Student: The target is a GNAT family acetyltransferase from Turicibacter: MLQPYIEGELVYLSELKKEELPLLLELYEDEEFMEDFGYIEGVVQTYESLYTWYEELKLSEDEIFYSVYEKKTQEWIGFISLMDINEGEREGWLVIGLTQIKRGKGFGKEAMFYLINEAFHQGLTTIRLSVLSHNERAIRLYKKLGFKLEMIYPKEQFPNFFQVDIIELSLEETEFNSR

The starting design is a 72-residue minibinder: MRRRFAKRQPGTVYFDDGSYYIARLLAKKRLDDGRSVEVYLLDNDRVLIAVKEPGSHYVEIVATMPLEEFLR

Predicted starting complex, target first:
């Protein structure tokens, strides 16, 4: 349903390939990245765990996972995904992770814009995401894209997994198109 | 009984006692309320049956059992 390739002005999105799993593994091993992305302390990703997940991803009917490339350099700079796609409710959950050196340069905003635009063109009406409450820069970016507060999940609900609250934001197609 | 949770990462399930396992998804079914029931085969030959909220990185544990028991 969603296109396997989405071209923007600064970046392009292409479905994750097996050969990119070492790059994804390297990103998950980056402690600075993981602090904002929200994994629990001591969590270990391995090539085996990613390969197991990749095989499942290829068969998934409700998730698409893109590598993000910078067009100027042809460099892999992270990923963006739409997951838990529910065609009945016309919604999906956006996840994005860029390498630390590529943050703050507009790449995340563009990747999100093009994926959200494609998702709405394919018939979704709502995009949701979660963000750790201390990630103020990401929250400001999402609000500029039109996301609004939907729910706050206190960290006490997940006593061994997160040290901060989790914020759910949502974006409706009508809000996106009117900007 | 208190509700138990596990964190779901790509290809891995983490339990609150610090243990973790490679996890292969055997089945997934979306419920009418938007949650999904997910069944995993763990690399310790146990099956995890769990419920997942949309967008969540964690699942609520419904049951775990040896694979042989699940196949009965």
């Amino acid at each position: 349903m969603l296109q396997p390739y989405i071209e923007g002005e600064l970046v392009y999105l292409s479905e994750l390939k097996k050969e990119e799993l070492p790059l994804l593994l390297e990103l998950y091993e980056d402690e600075e990245f993981m602090e904002d992305f929200g994994y629990i302390e001591g969590v270990v990703q391995t090539y085996e765990s990613l390969y197991t997940w990749y095989e499942e991803l290829k068969l998934s009917e409700d998730e698409i996972f893109y590598s993000v490339y910078e067009k100027k350099t042809q460099e892999w700079i992270g990923f963006i995904s739409l997951m838990d796609i529910n065609e009945g409710e016309r919604e999906g959950w956006l996840v994005i992770g860029l390498t630390q050196i590529k943050r703050g340069k507009g790449f995340g905003k563009e990747a999100m814009f093009y994926l959200i635009n494609e998702a709405f063109h394919q018939g979704l009406t709502t995009i949701r995401l979660s963000v750790l409450s201390h990630n103020e820069r990401a929250i400001r970016l999402y609000k500029k894209l039109g996301f609004k507060l939907e729910m706050i999940y206190p960290k006490e609900q997940f006593p061994n997994f997160f040290q901060v609250d989790i914020i759910e934001l949502s974006l409706e197609e009508t809000e996106f198109n009117s900007r | 009984m208190r509700r138990r949770f596990a964190k779901r990462q790509p290809g891995t399930v983490y339990f609150d006692d610090g243990s973790y396992y490679i996890a292969r998804l055997l089945a997934k079914k979306r419920l009418d309320d938007g949650r999904s029931v997910e069944v995993y085969l763990l690399d310790n030959d146990r099956v995890l049956i769990a419920v997942k909220e949309p967008g969540s990185h964690y699942v609520e544990i419904v049951a775990t059992m040896p694979l042989e028991e699940f196949l009965r």

Where do they meet?

Tutor: The target offers helix residues Tyr28, Leu50, Thr52 and Trp53, a loop from Tyr39 to Gln45, another bearing Phe158, Phe161 and Phe162, and the acidic Asp62 and Asp84. All structures and binding outcomes here are computed, not measured. Each candidate is compared with the parent, the best design so far.

Student: Would replacing the starting design with p.Pro10Leu+p.Asp16Glu+p.Tyr20Gln improve our hit?

Tutor: Yes, a large predicted improvement, and this becomes the parent. In the binder's loops, Leu10 keeps proline's contacts with target Tyr28 and Trp53 and adds Gln45 and Leu50, while the longer Glu16 hydrogen-bonds to target Asn160 and reaches Phe161. On strand 3, Tyr20 only grazed target Val44, whereas Gln20 hydrogen-bonds to the backbone of Gly42 and Val44. Binder Gln9 and Thr12 also gain hydrogen bonds to target Gln45. The swaps arrive together, so none can take sole credit.

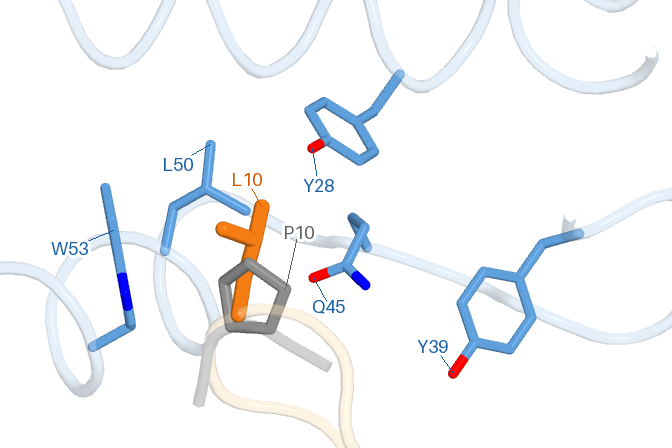
The p.Pro10Leu swap near Tyr28, Gln45, Leu50 and Trp53, with the old side chain gray, the new one orange and target residues blue. Only one of the repeated predictions is pictured each time, with dashes for its possible hydrogen bonds; only those that persist from model to model count as bonds in the text.

Student: Is p.Arg24Val a stronger binder, a weaker one, or no different?

Tutor: Much weaker, by prediction. Arg24, on strand 3, lies against target Thr52, and with valine the model cannot place the binder reliably. A short side chain may not span the gap, though that contact alone hardly explains the drop.

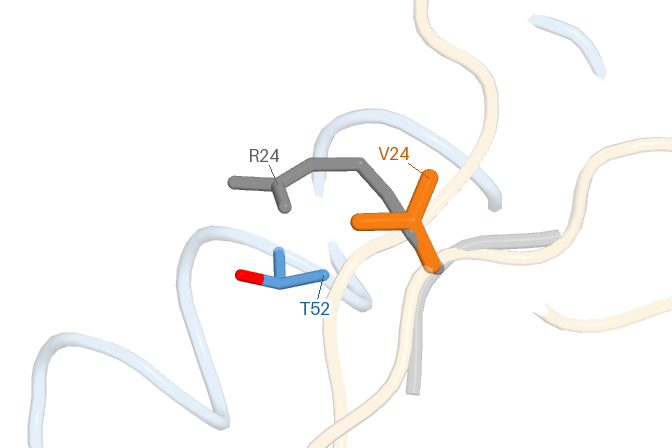
The p.Arg24Val swap overlaid on the parent's pose, beside target Thr52.

Student: Does p.Gly11Asp leave binding unchanged?

Tutor: No, predicted binding falls sharply, and no dependable complex emerges. This loop glycine only brushes target Gln45, Ser49 and Trp53. There may be no room for a charged side chain, or the loop may need glycine's backbone freedom.

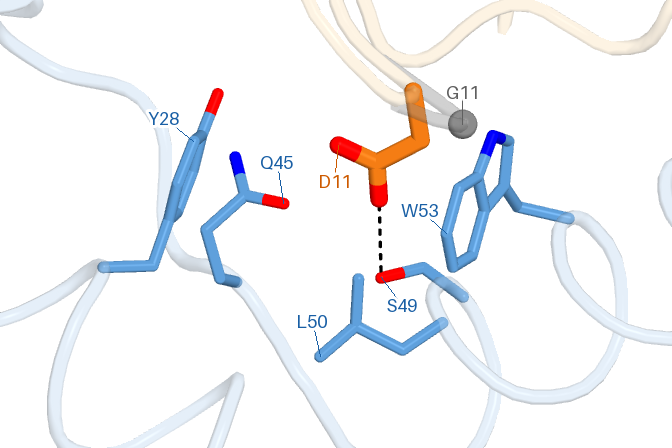
The p.Gly11Asp swap near target Gln45, Ser49 and Trp53.

Student: Gain, loss or no change from p.Glu16Tyr?

Tutor: A large predicted loss, with the binder's placement left uncertain. Glu16 hydrogen-bonds to target Asn160 and rests against Phe161. A bulky ring probably fits this loop position less well than the smaller acidic side chains.

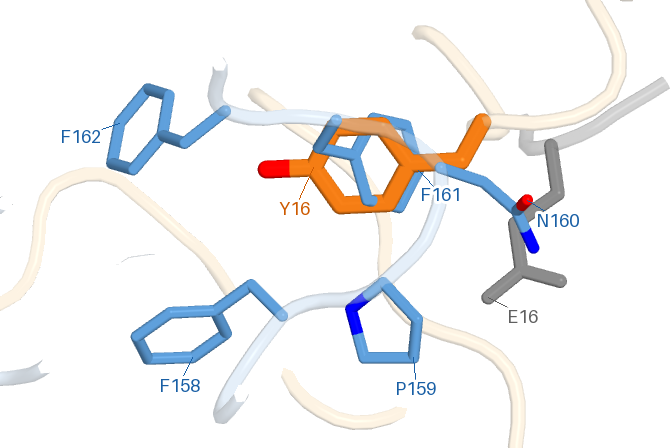
The p.Glu16Tyr swap overlaid on the parent's pose, near target Asn160 and Phe161.

Student: Is binding impaired by p.Tyr58Val?

Tutor: Not at all; it is predicted to be enhanced, and this candidate is the new parent. On strand 6, valine touches target Phe158, Phe161 and Phe162 just as tyrosine did, so the contacts don't explain the gain. Perhaps a compact, strand-favoring side chain settles more easily against those rings.

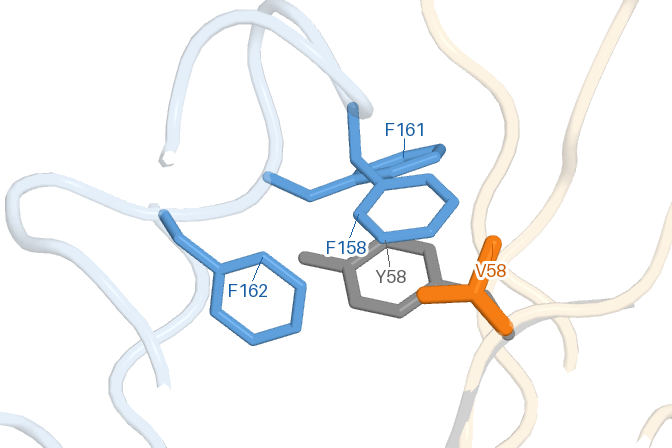
The p.Tyr58Val swap against target Phe158, Phe161 and Phe162.

Student: Would p.Leu10Val improve on that parent?

Tutor: No, the model shows a setback. Valine still meets target Tyr28, Leu50 and Trp53 but loses Gln45, and binder Gln9 slips off Tyr28. Leucine's extra reach seems to fill this patch better.

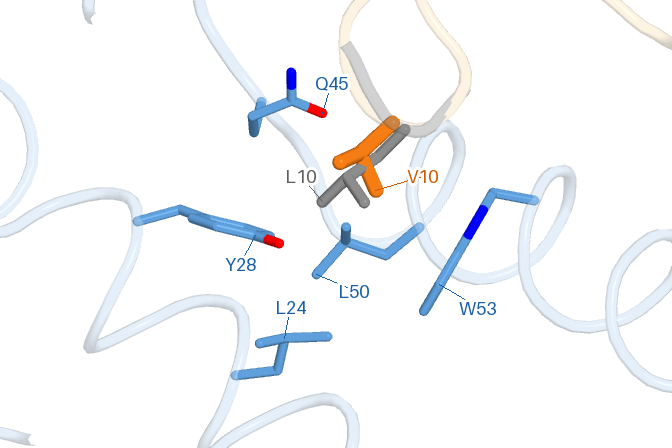
The p.Leu10Val swap among target Tyr28, Gln45, Leu50 and Trp53.

Student: Where does p.Thr12Val belong: stronger, weaker or unchanged?

Tutor: Far weaker in the prediction, with no trustworthy docked arrangement. Thr12, on strand 2, hydrogen-bonds to target Gln45. Valine has nearly the same shape but no hydroxyl, which suggests that this bond matters.

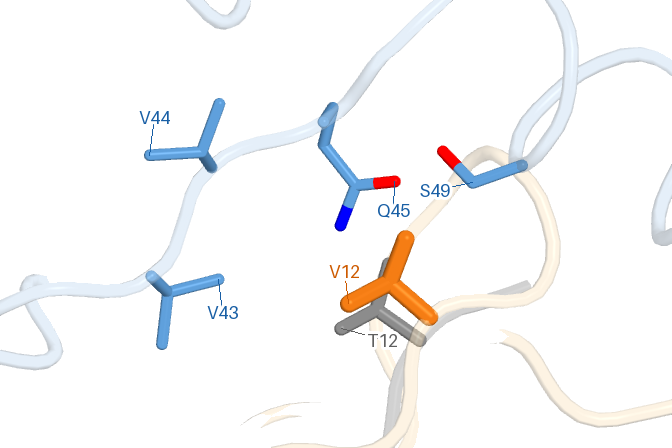
The p.Thr12Val swap overlaid on the parent's pose, near target Val43, Val44 and Gln45.

Student: Does binding stay the same with p.Tyr14Asn+p.Gln20Ala+p.Arg30His?

Tutor: No, computed binding drops steeply. On strand 2, Tyr14 covered target Ile40, Val43 and Phe161 and hydrogen-bonded to the Glu41 backbone; asparagine keeps only Val43. Ala20 cannot make glutamine's bond to the target's Val44 backbone. On strand 3, His30 gives up arginine's salt bridge to target Asp62, its bond to the Ile85 backbone and its contact with Asn86. Binder Leu10 also loses target Gln45. The blame can't be divided among the swaps.

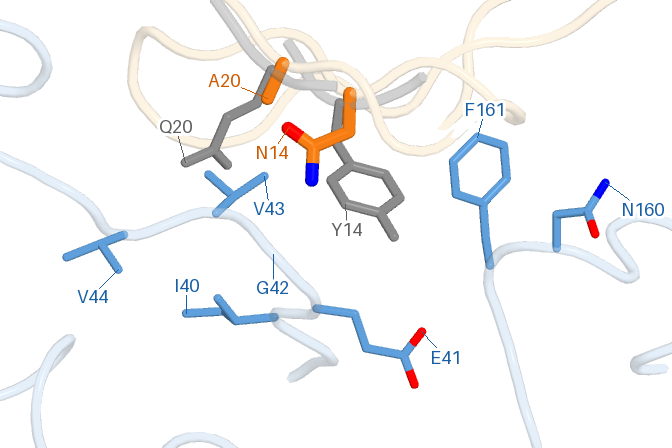
The p.Tyr14Asn and p.Gln20Ala swaps beside target residues Ile40 to Val44 and Phe161.

Student: Is p.Phe5Tyr a gain, a loss or neither?

Tutor: Neither, as modelled, so the parent stays. On strand 1, tyrosine keeps phenylalanine's contact with target Phe158 and adds Phe161. Either ring seems adequate, and an added contact need not mean a better design.

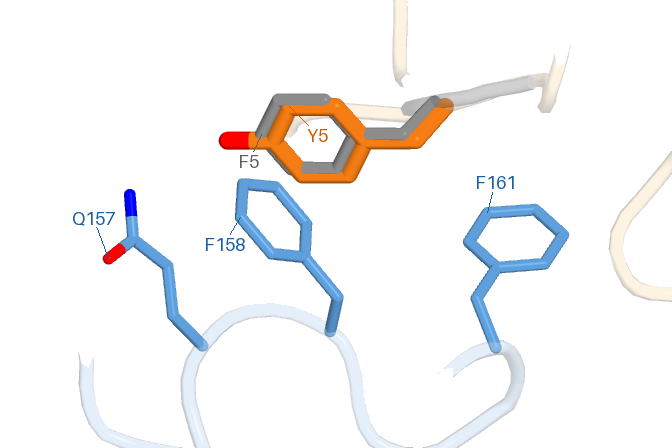
The p.Phe5Tyr swap near target Phe158 and Phe161.

Student: Does p.Val58Ser impair binding?

Tutor: Yes, the prediction is weaker. Serine scarcely reaches target Phe158, Phe161 and Phe162, and binder Gln20 loses target Val43. Given the tyrosine result, this position appears to want a side chain that is compact but still hydrophobic.

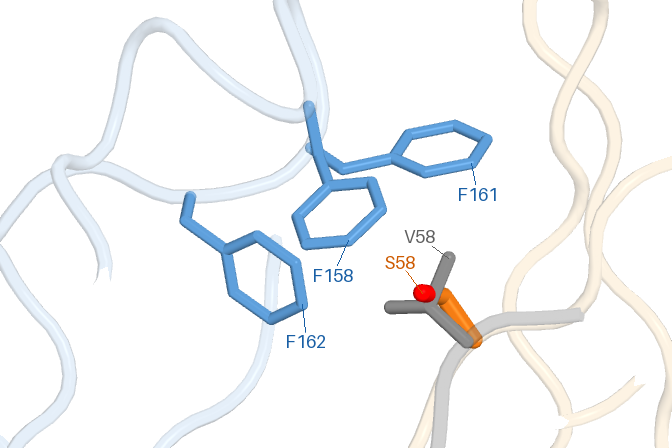
The p.Val58Ser swap facing target Phe158, Phe161 and Phe162.

Student: Would trading the parent for p.Leu10Asn give a better hit?

Tutor: No, a predicted setback. Asparagine hydrogen-bonds to target Tyr28 and still touches Leu50 and Trp53, and binder His57 picks up target Tyr39. But as with valine, position 10 loses target Gln45 and binder Gln9 leaves Tyr28. The new bond apparently cannot replace leucine's nonpolar fit.

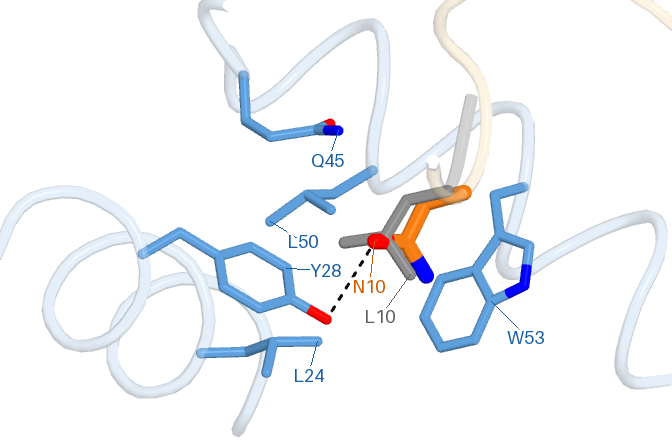
The p.Leu10Asn swap among target Tyr28, Gln45, Leu50 and Trp53.

Student: How would you sort p.Lys7Tyr: stronger, weaker or no change?

Tutor: A stronger binder in the model, and it becomes the parent. On strand 1, tyrosine forfeits lysine's hydrogen bond to the target's Gly38 backbone, keeps Ile40, Phe161 and Phe162, and adds Tyr39 and Val43. Binder Gln9 also meets target Val43, and binder Thr12 bonds to the Val44 backbone. A ring plausibly suits these greasy surroundings better than a charged chain.

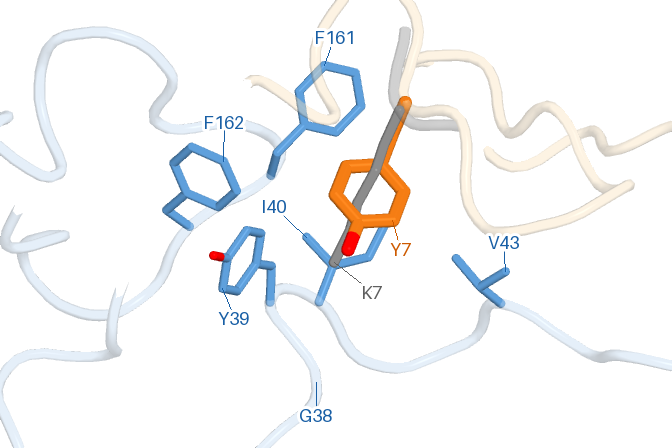
The p.Lys7Tyr swap among target Tyr39, Ile40, Val43, Phe161 and Phe162.

Student: Is binding unchanged by p.Ile22Val?

Tutor: Yes, essentially unchanged by prediction, and we keep the parent. Either residue on strand 3 lies against target Glu48, Ser49 and Thr52, so isoleucine's extra carbon looks dispensable. Binder Asp43 comes near the like-charged target Glu48, with no evident net cost.

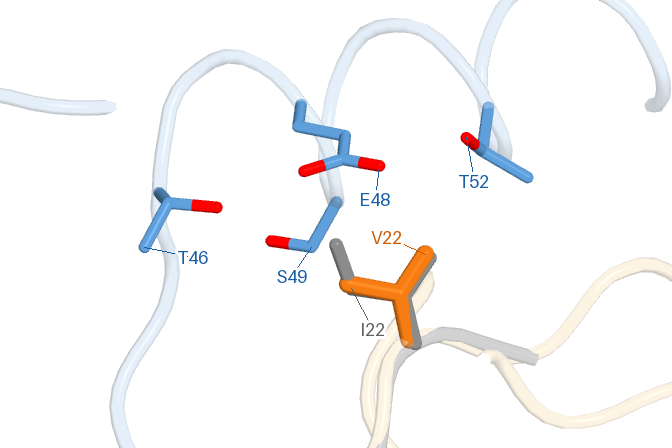
The p.Ile22Val swap beside target Glu48, Ser49 and Thr52.

Student: Do we gain, lose or break even with p.Tyr14Trp?

Tutor: We roughly break even in the prediction, so Tyr14 stays. Tryptophan covers the same target Ile40, Val43 and Phe161, while binder Tyr7 loses target Phe162. The larger ring seems tolerated without adding anything.

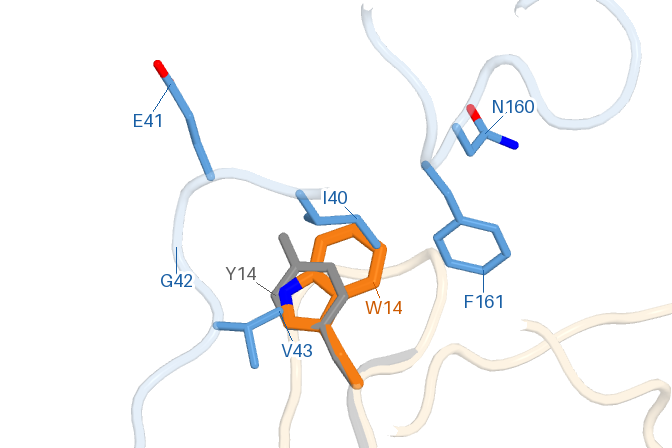
The p.Tyr14Trp swap near target Ile40, Val43 and Phe161.

Student: Is binding hurt by p.Ala6Pro?

Tutor: Yes, predicted binding is severely impaired, and the model finds no convincing placement. Ala6 only skims target Phe161, so contacts explain little. Proline lacks a backbone amide hydrogen and may distort strand 1, which carries the binder's Phe5 and Tyr7.

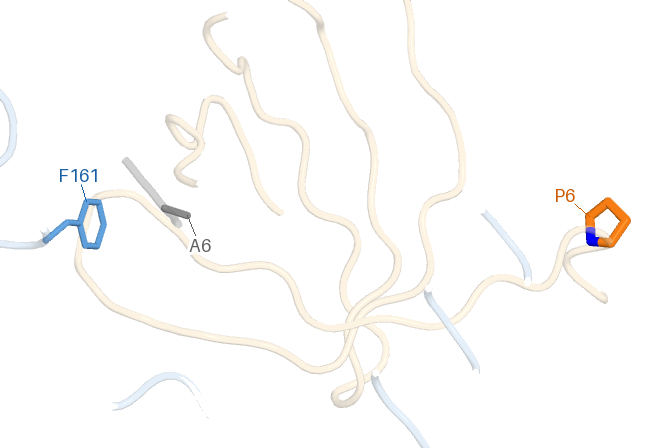
The p.Ala6Pro swap overlaid on the parent's pose, near target Phe161.

Student: Which design comes out best overall?

Tutor: The one carrying p.Lys7Tyr+p.Pro10Leu+p.Asp16Glu+p.Tyr20Gln+p.Tyr58Val. It is predicted to bind far better than the start, with a confidently modelled interface.

Its sequence is: MRRRFAYRQLGTVYFEDGSQYIARLLAKKRLDDGRSVEVYLLDNDRVLIAVKEPGSHVVEIVATMPLEEFLR

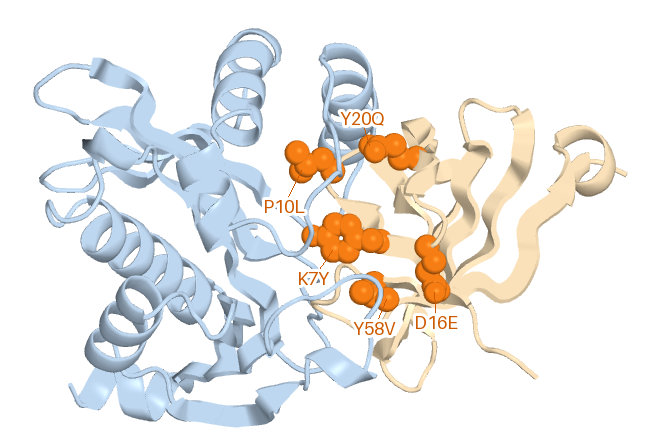
The whole final complex, with the target pale blue, the binder pale orange and side chains that differ from the start as orange spheres.

Student: So what does this target want from a binder?

Tutor: The predictions favor nonpolar cover for its hydrophobic patches: binder Leu10 against target Tyr28, Leu50 and Trp53, rings at binder positions 5, 7 and 14 around target Ile40, Val43, Phe158 and Phe161, and a compact Val58 against the phenylalanine cluster. Isoleucine and valine do about equally well at 22.

Among polar binder residues, they favor Thr12 bonding to target Gln45, Glu16 beside target Asn160, and keeping Arg24. The best model also has binder Gln20 bonding to the target's loop backbone, and binder Lys28, Arg30 and Lys52 pairing with the acidic Asp62 and Asp84 patch, though none of these is tested alone.

They argue against shortening Leu10 or making it polar, serine at 58, valine at 12 or 24, and tyrosine at 16. They also disfavor proline at 6 and aspartate at 11, positions that matter despite hardly touching the target.